# Shaping a minibinder against a NifU C-terminal domain protein

Our target is the NIF system FeS cluster assembly NifU C-terminal domain-containing protein from Verrucomicrobiota.

Target sequence: MNRRALTPKVRDALRQLASGPQDMRDDALLELINTELKKLPIEDITYVRDRVRFSCPPCPMVQSVVLMLDGLIEVKSLAL

Starting minibinder, 76 residues: HLPAVIRRFFRNQGGNAEMLKHFLKLAADLVERYGDNSAEARRDRALLRRLTRIAEAGISPAELARRVERALDEAQ

Predicted starting complex, target first:
């Protein structure tokens, strides 16, 4: 079942995070942040965080992305 | 809880300045867009500005950690 958070750009970013060289992974993170994630509701960000965790190897960059998304979820849940 | 969230993130990243800058940019954007004018929201915005200046100062990792931890302690 497709979630609205899995736009073509999000899917491309996840693929790059899962298999790309380090500099491509940084680009995928920036693209994900700048175009897709920063204004999404918590539910959608949680879904993307889980997809990164599931679909990407547990390397330091992927762990950093997961932690960044966890932090983003926490900030939004504070309803600042 | 924002100071606690930032502390957890920063320490889990090994005190990495670039990852801190990325997180602070995201948090600041969210506070600007969704924060209200409460005293807590104003304190959160001020903390984010202070930490951003620290992260952008080009200081050593050891000094970065000391200044970040001090700023977070003072914000609690």
């Amino acid at each position: 079942m497709n979630r609205r958070a899995l736009t073509p750009k999000v899917r491309d970013a996840l693929r790059q995070l899962a298999s790309g060289p380090q500099d491509m992974r940084d680009d995928a993170l920036l693209e994900l942040i700048n175009t897709e994630l920063k204004k999404l509701p918590i539910e959608d960000i949680t879904y993307v965080r889980d997809r990164v965790r599931f679909s990407c190897p547990p390397c330091p960059m992927v762990q950093s992305v997961v932690l960044m998304l966890d932090g983003l979820i926490e900030v939004k849940s504070l309803a600042l | 809880h924002l100071p606690a969230v930032i502390r957890r993130f920063f320490r889990n990243q090994g005190g990495n300045a670039e990852m801190l800058k990325h997180f602070l940019k995201l948090a600041a954007d969210l506070v600007e867009r969704y924060g209200d004018n409460s005293a807590e929201a104003r304190r959160d915005r001020a903390l984010l500005r202070r930490l951003t200046r620290i992260a952008e100062a080009g200081i050593s990792p050891a000094e970065l950690a000391r200044r970040v931890e001090r700023a977070l302690d003072e914000a609690q």

None of these binders has been made or tested, so every structure and every effect on binding is a prediction.

## Step 1: V5P

We begin in the binder's first helix, swapping V5 for proline. The starting design has no reliable placement on the target, so we cannot say what the valine touches. The swap is predicted to be harmful, and we keep the start as our parent sequence. The variant's placement is uncertain too, but proline lacks the backbone NH that helical hydrogen bonds need, so it may disturb the helix.

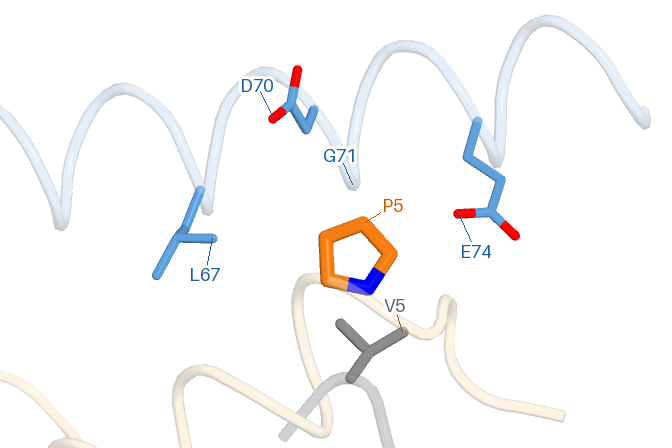
V5P, with the old binder laid onto the new pose, showing the old side chain in gray, the new one in orange, and target residues L67, D70, G71 and E74 in blue. These views use one predicted model apiece and draw its polar contacts as dashes; the text goes by what most predictions agree on, which may be fewer bonds.

## Step 2: H22S

Over in the second helix, binder H22, whose partners are likewise unknown, becomes serine. This is predicted to be harmful, so the histidine stays. We have no trustworthy contacts to explain it, though serine is smaller and a fairly poor helix former.

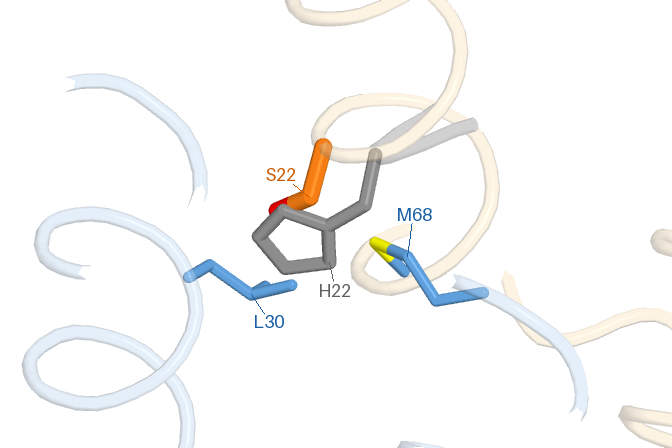
The binder's H22S swap, with target residues L30 and M68.

## Step 3: F23N

One position along, binder F23 becomes asparagine, again with no contacts to guide our guess. The prediction is that this does harm, and we drop it. The complex remains unresolved, so we can only suspect that a small polar amide is a poor substitute for a large hydrophobic ring.

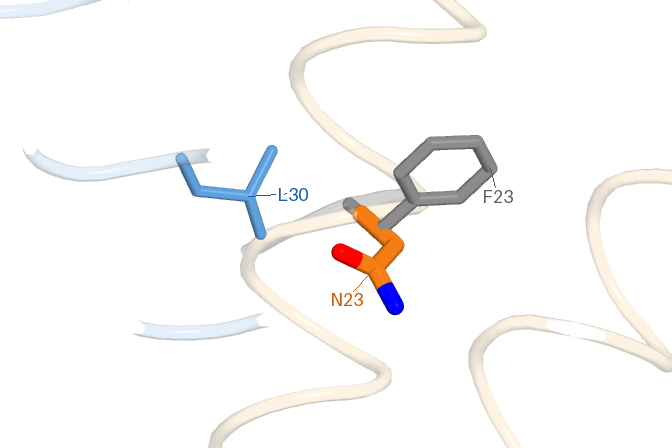
F23N and target L30, with the old binder laid onto the new pose.

## Step 4: F23H and R33D

Now two swaps arrive together in the binder's second helix. F23H puts in a smaller, more polar ring, and R33D reverses a charge. Neither old residue has known partners. The pair is predicted to be harmful, leaving the parent sequence unchanged. With no dependable pose and two changes at once, we cannot assign the blame.

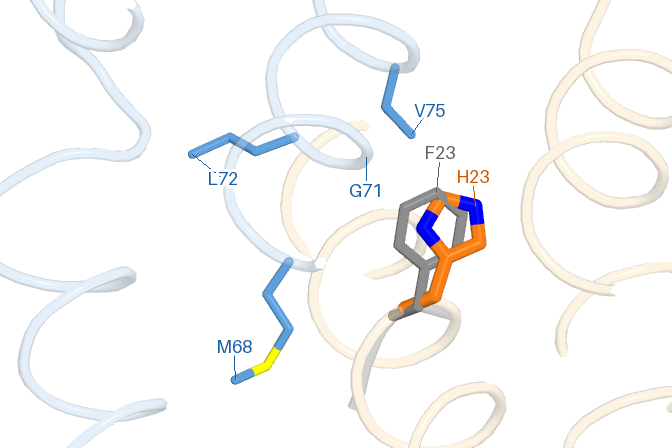
F23H, shown with target residues M68, G71, L72 and V75.

## Step 5: A27R

In the same helix, binder A27, its surroundings still undefined, gives way to a long, positively charged arginine. This one is predicted to be harmless, ranking about level with the parent sequence, and we do not carry it forward. The binder still finds no convincing position, so the tie says little about how much room there is here.

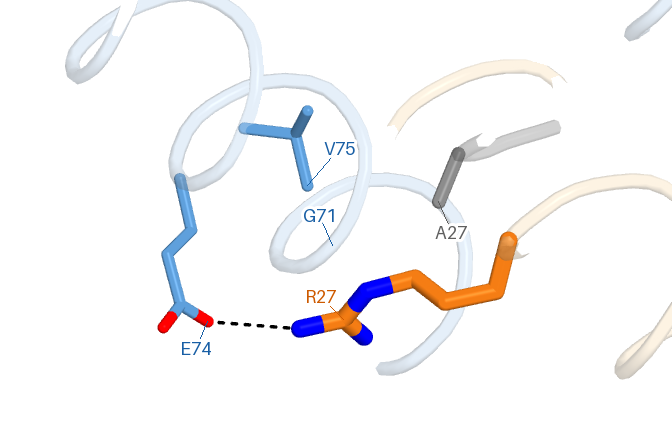
A27R, shown with target residues G71, E74 and V75.

## Step 6: F23Y and L26F

Here F23Y adds a hydroxyl to the binder's ring, and L26F places another ring about a helical turn away. The old contacts are unknown for both. Together they are predicted to be harmful, and we keep neither. Extra bulk might crowd this face of the helix, but the model is too uncertain to show it.

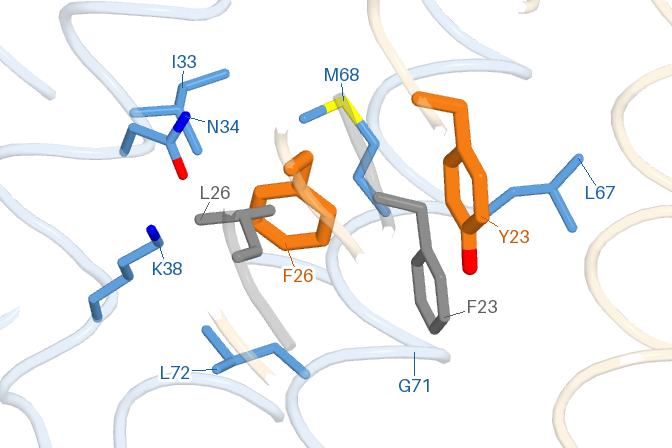
L26F and F23Y, with target residues I33, N34, K38, L67, M68, G71 and L72.

## Step 7: H1S and Y34Q

Next, H1 in the binder's N-terminal loop becomes serine, and Y34 in its second helix becomes glutamine. We have no reliable contacts for either ring. The combination is predicted to be very helpful, and it becomes the parent sequence.

The binder now takes up a well-defined position, with S1 just grazing target L78 and Q34 resting against target A79. Perhaps one of the bulky rings obstructs this arrangement and a slimmer side chain allows it. Because the swaps come together, neither can claim the credit.

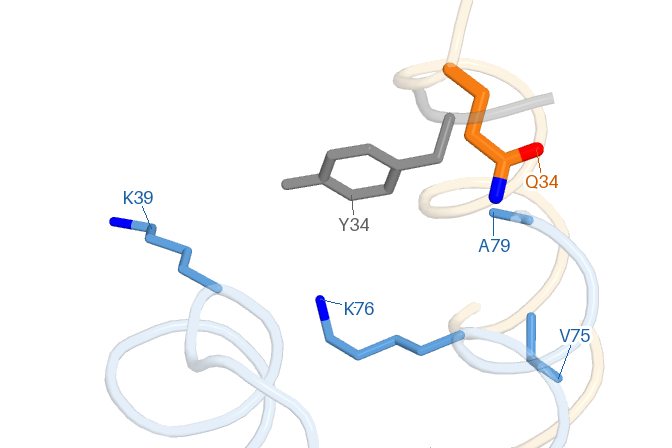
Y34Q, shown with target residues K39, V75, K76 and A79.

## Step 8: Q13W and A27V

Binder Q13, in the first helix, lightly brushes target L67, and binder A27 just reaches target V75. We enlarge them to tryptophan and valine, respectively. The result is predicted to be harmful, so both are set aside.

W13 does lie against target L67 and M68, and V27 against V75. Binder F9, L26 and L30 also pick up target G71, N34 and K38, respectively, while binder Q34 loses target A79. The added bulk may shift the binder into a less favorable seat, despite the extra contact.

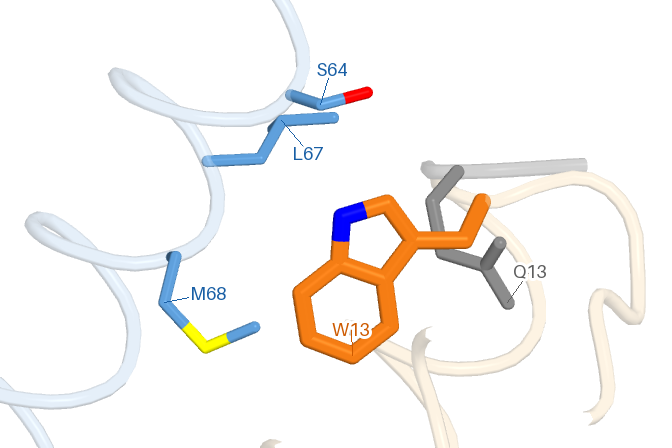
Q13W, shown with target residues S64, L67 and M68.

## Step 9: F23I

In the parent sequence, binder F23 lies across M68, G71 and V75 of a target helix. What happens with isoleucine? It is predicted to be severely harmful, and phenylalanine stays.

The binder no longer has a dependable placement. Glycine has no side chain, so target G71 probably leaves a hollow between its larger neighbors. A flat ring could fill that hollow where the shorter, branched isoleucine cannot, although both are hydrophobic.

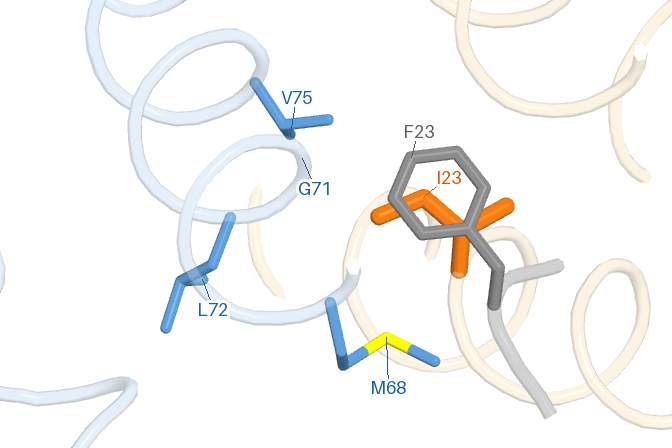
F23I, shown with target residues M68, G71, L72 and V75.

## Step 10: Q13L and F23M

Binder Q13, at the edge of target L67, becomes leucine, while F23, over target M68, G71 and V75, becomes methionine. We get a variant that is predicted to be harmful, and we pass it over.

L13 still only skims target L67. M23 holds on to target M68 and G71 but loses V75, which binder A27 now presses against. Flexible methionine seems to do part of the ring's job, though we cannot separate its effect from the leucine's.

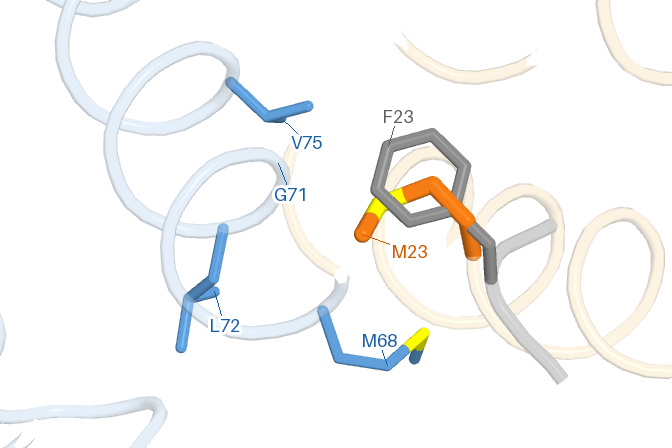
F23M, shown with target residues M68, G71, L72 and V75.

## Step 11: L2F and R8E

In the binder's first helix, L2 sits against target L78, and R8 forms a salt bridge with target E74. They become phenylalanine and glutamate. This pairing is predicted to be very harmful, and the parent sequence stands.

The pose becomes unreliable, so we reason from the old contacts. Glutamate would face the target's E74 with a like charge, and phenylalanine may be too large beside L78. Either or both could account for the loss.

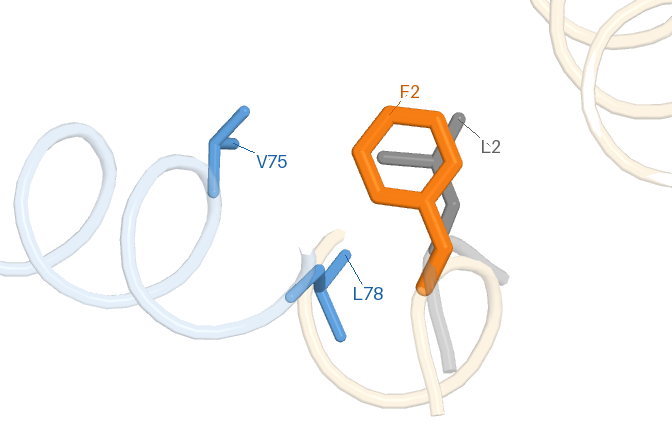
L2F with target residues V75 and L78, the variant laid onto the earlier design's pose.

## Step 12: L2K and F23R

This time binder L2, which meets target L78, becomes lysine, and binder F23, which covers target M68, G71 and V75, becomes arginine. The two are predicted to be strongly harmful together, and neither is kept.

No credible placement remains. Both swaps bring a positive charge to a nonpolar contact, where it would likely have to shed water for little in return. We cannot tell how they share the cost.

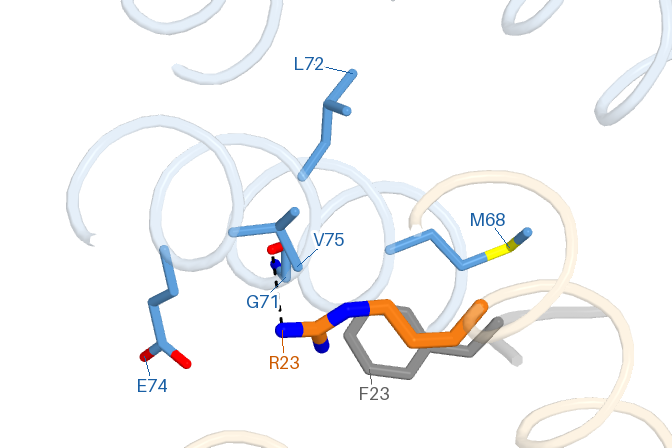
F23R, shown with target residues M68, G71, L72, E74 and V75.

## Step 13: M19F and D29E

In the second helix, binder M19 makes glancing contact with target D26, S64 and M68, and binder D29 forms a salt bridge with target K38. We swap in phenylalanine and glutamate, respectively. The change is predicted to be highly harmful, so we discard it.

Yet F19 leans on target S64, and E29 keeps the salt bridge while also lying against K38. These contacts do not explain so large a drop, nor which swap causes it.

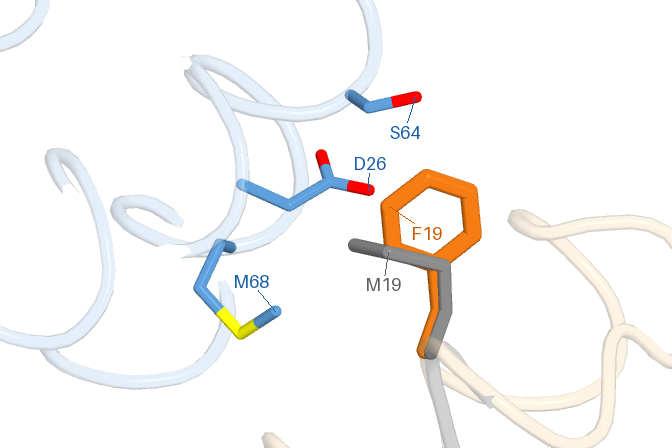
M19F, shown with target residues D26, S64 and M68.

## Step 14: N12R

Binder N12, in the first helix, rests on target L67, and here it becomes arginine. That is predicted to be helpful, and R12 joins the parent sequence.

The arginine rests on the same leucine, so the contacts offer no clear reason. Arginine favors helices more than asparagine does, and its long stem may suit a nonpolar neighbor. Its charge might also complement target E74, but no salt bridge appears between them.

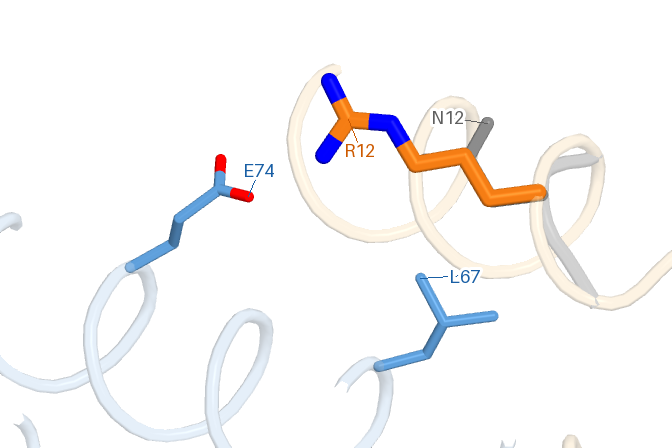
N12R, shown with target residues L67 and E74.

## Step 15: L30E

The binder's L30, in the second helix, nestles against target L72 and V75. Suppose we make it glutamate. The swap is predicted to be helpful, and we carry it forward.

E30 gives up target L72, stays against V75, and lies along K76, forming a salt bridge with it. Binder L26 gains contact with target K38, and binder R33 meets target K39 while drawing near the like charge of K76. Binder Q13 loses its packing with target L67. Position 30 seems to sit where nonpolar surface meets a positive rim, so glutamate can use both its carbon stem and its charge.

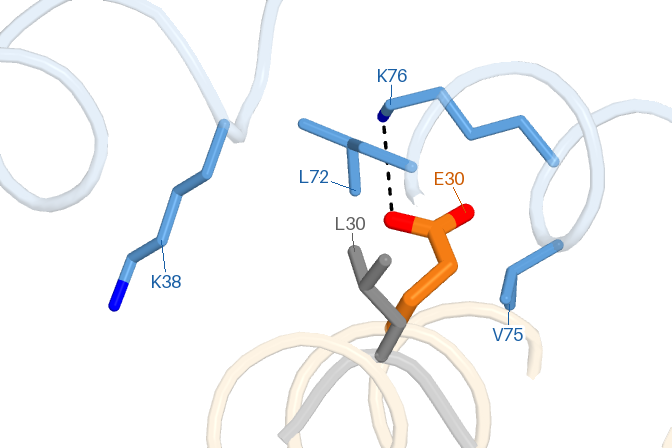
The binder's L30E swap, with target residues K38, L72, V75 and K76.

## Step 16: D29I

Next door, binder D29, the salt-bridge partner of target K38, becomes isoleucine. This is predicted to be harmful, and we retain the aspartate.

I29 lies against the lysine but cannot pair with its charge. Binder R33 is no longer close to target K38, which should ease some repulsion, but apparently not enough to make up for the lost salt bridge.

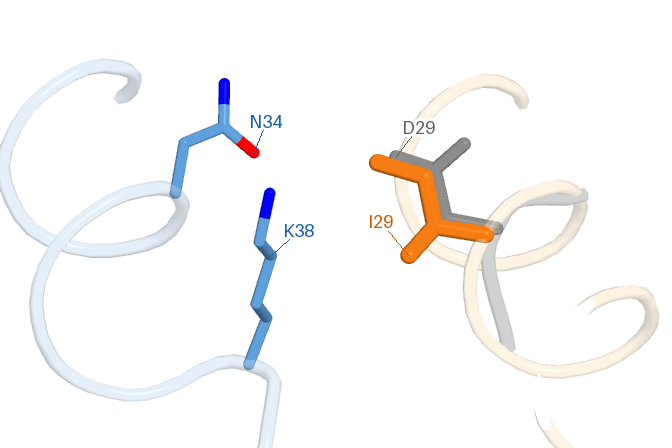
D29I, shown with target residues N34 and K38.

## Step 17: F23V

Binder F23, still spanning target M68, G71 and V75, becomes valine. The effect is predicted to be very harmful, so the parent sequence holds.

V23 scarcely reaches target G71 and loses M68 and V75. Binder Q13, M19 and A27 settle onto target L67, M68 and V75, respectively, while binder R33 leaves target K38 and K39. The neighbors seem to close in around the gap without replacing the ring.

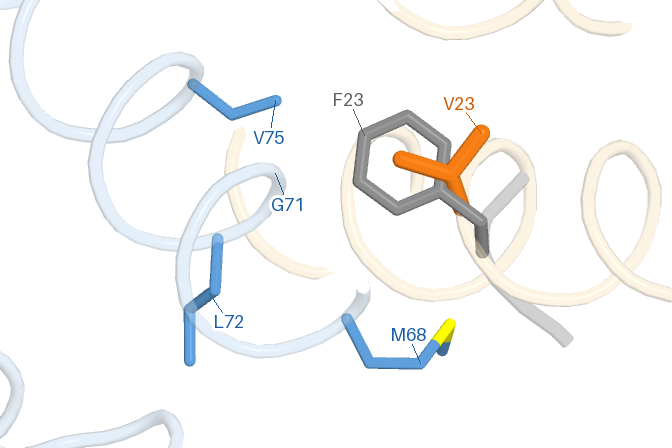
F23V, shown with target residues M68, G71, L72 and V75.

## The design with H1S, N12R, L30E and Y34Q

The best design of the series comes from step 15. It ranks far above the start, and its interface is predicted with confidence.

Final sequence: SLPAVIRRFFRRQGGNAEMLKHFLKLAADEVERQGDNSAEARRDRALLRRLTRIAEAGISPAELARRVERALDEAQ

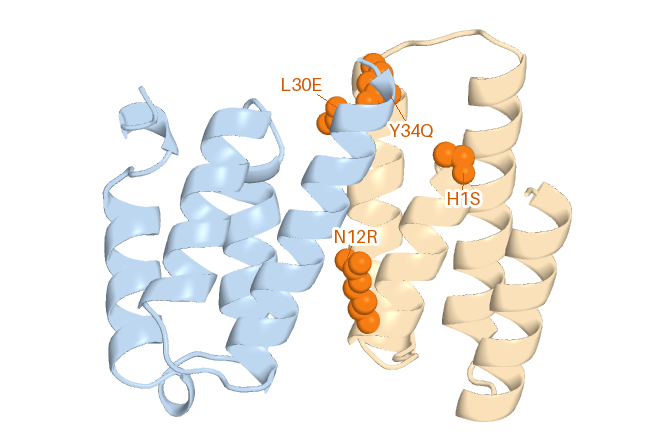
The whole final complex, with the target in pale blue, the binder in pale orange, and side chains that differ from the start as orange spheres.

So what does this target want? The predictions favor two binder helices presenting a hydrophobic center, with phenylalanine at position 23 over target M68, G71 and V75. Around it, binder F9 covers target L67 and M68, L26 meets target I33, K38 and M68, and H22 rests on target L30. Binder L2 and V5 extend the nonpolar surface to target L78.

At the edges, the predictions favor complementary charges: binder R8 with target E74, D29 with target K38, and E30 with target K76. They also prefer arginine to asparagine at binder position 12, beside target L67. Serine at position 1 and glutamine at position 34, the latter against target A79, are supported only as a pair.

The clearest things to avoid in the binder are isoleucine, valine or asparagine at 23, proline at 5, serine at 22, and trading the charge at 29 for a hydrophobic side chain. The paired swaps suggest further caution about reversing the charge at 8, putting charges on nonpolar contacts, and adding large rings at 2, 13, 19 or 26.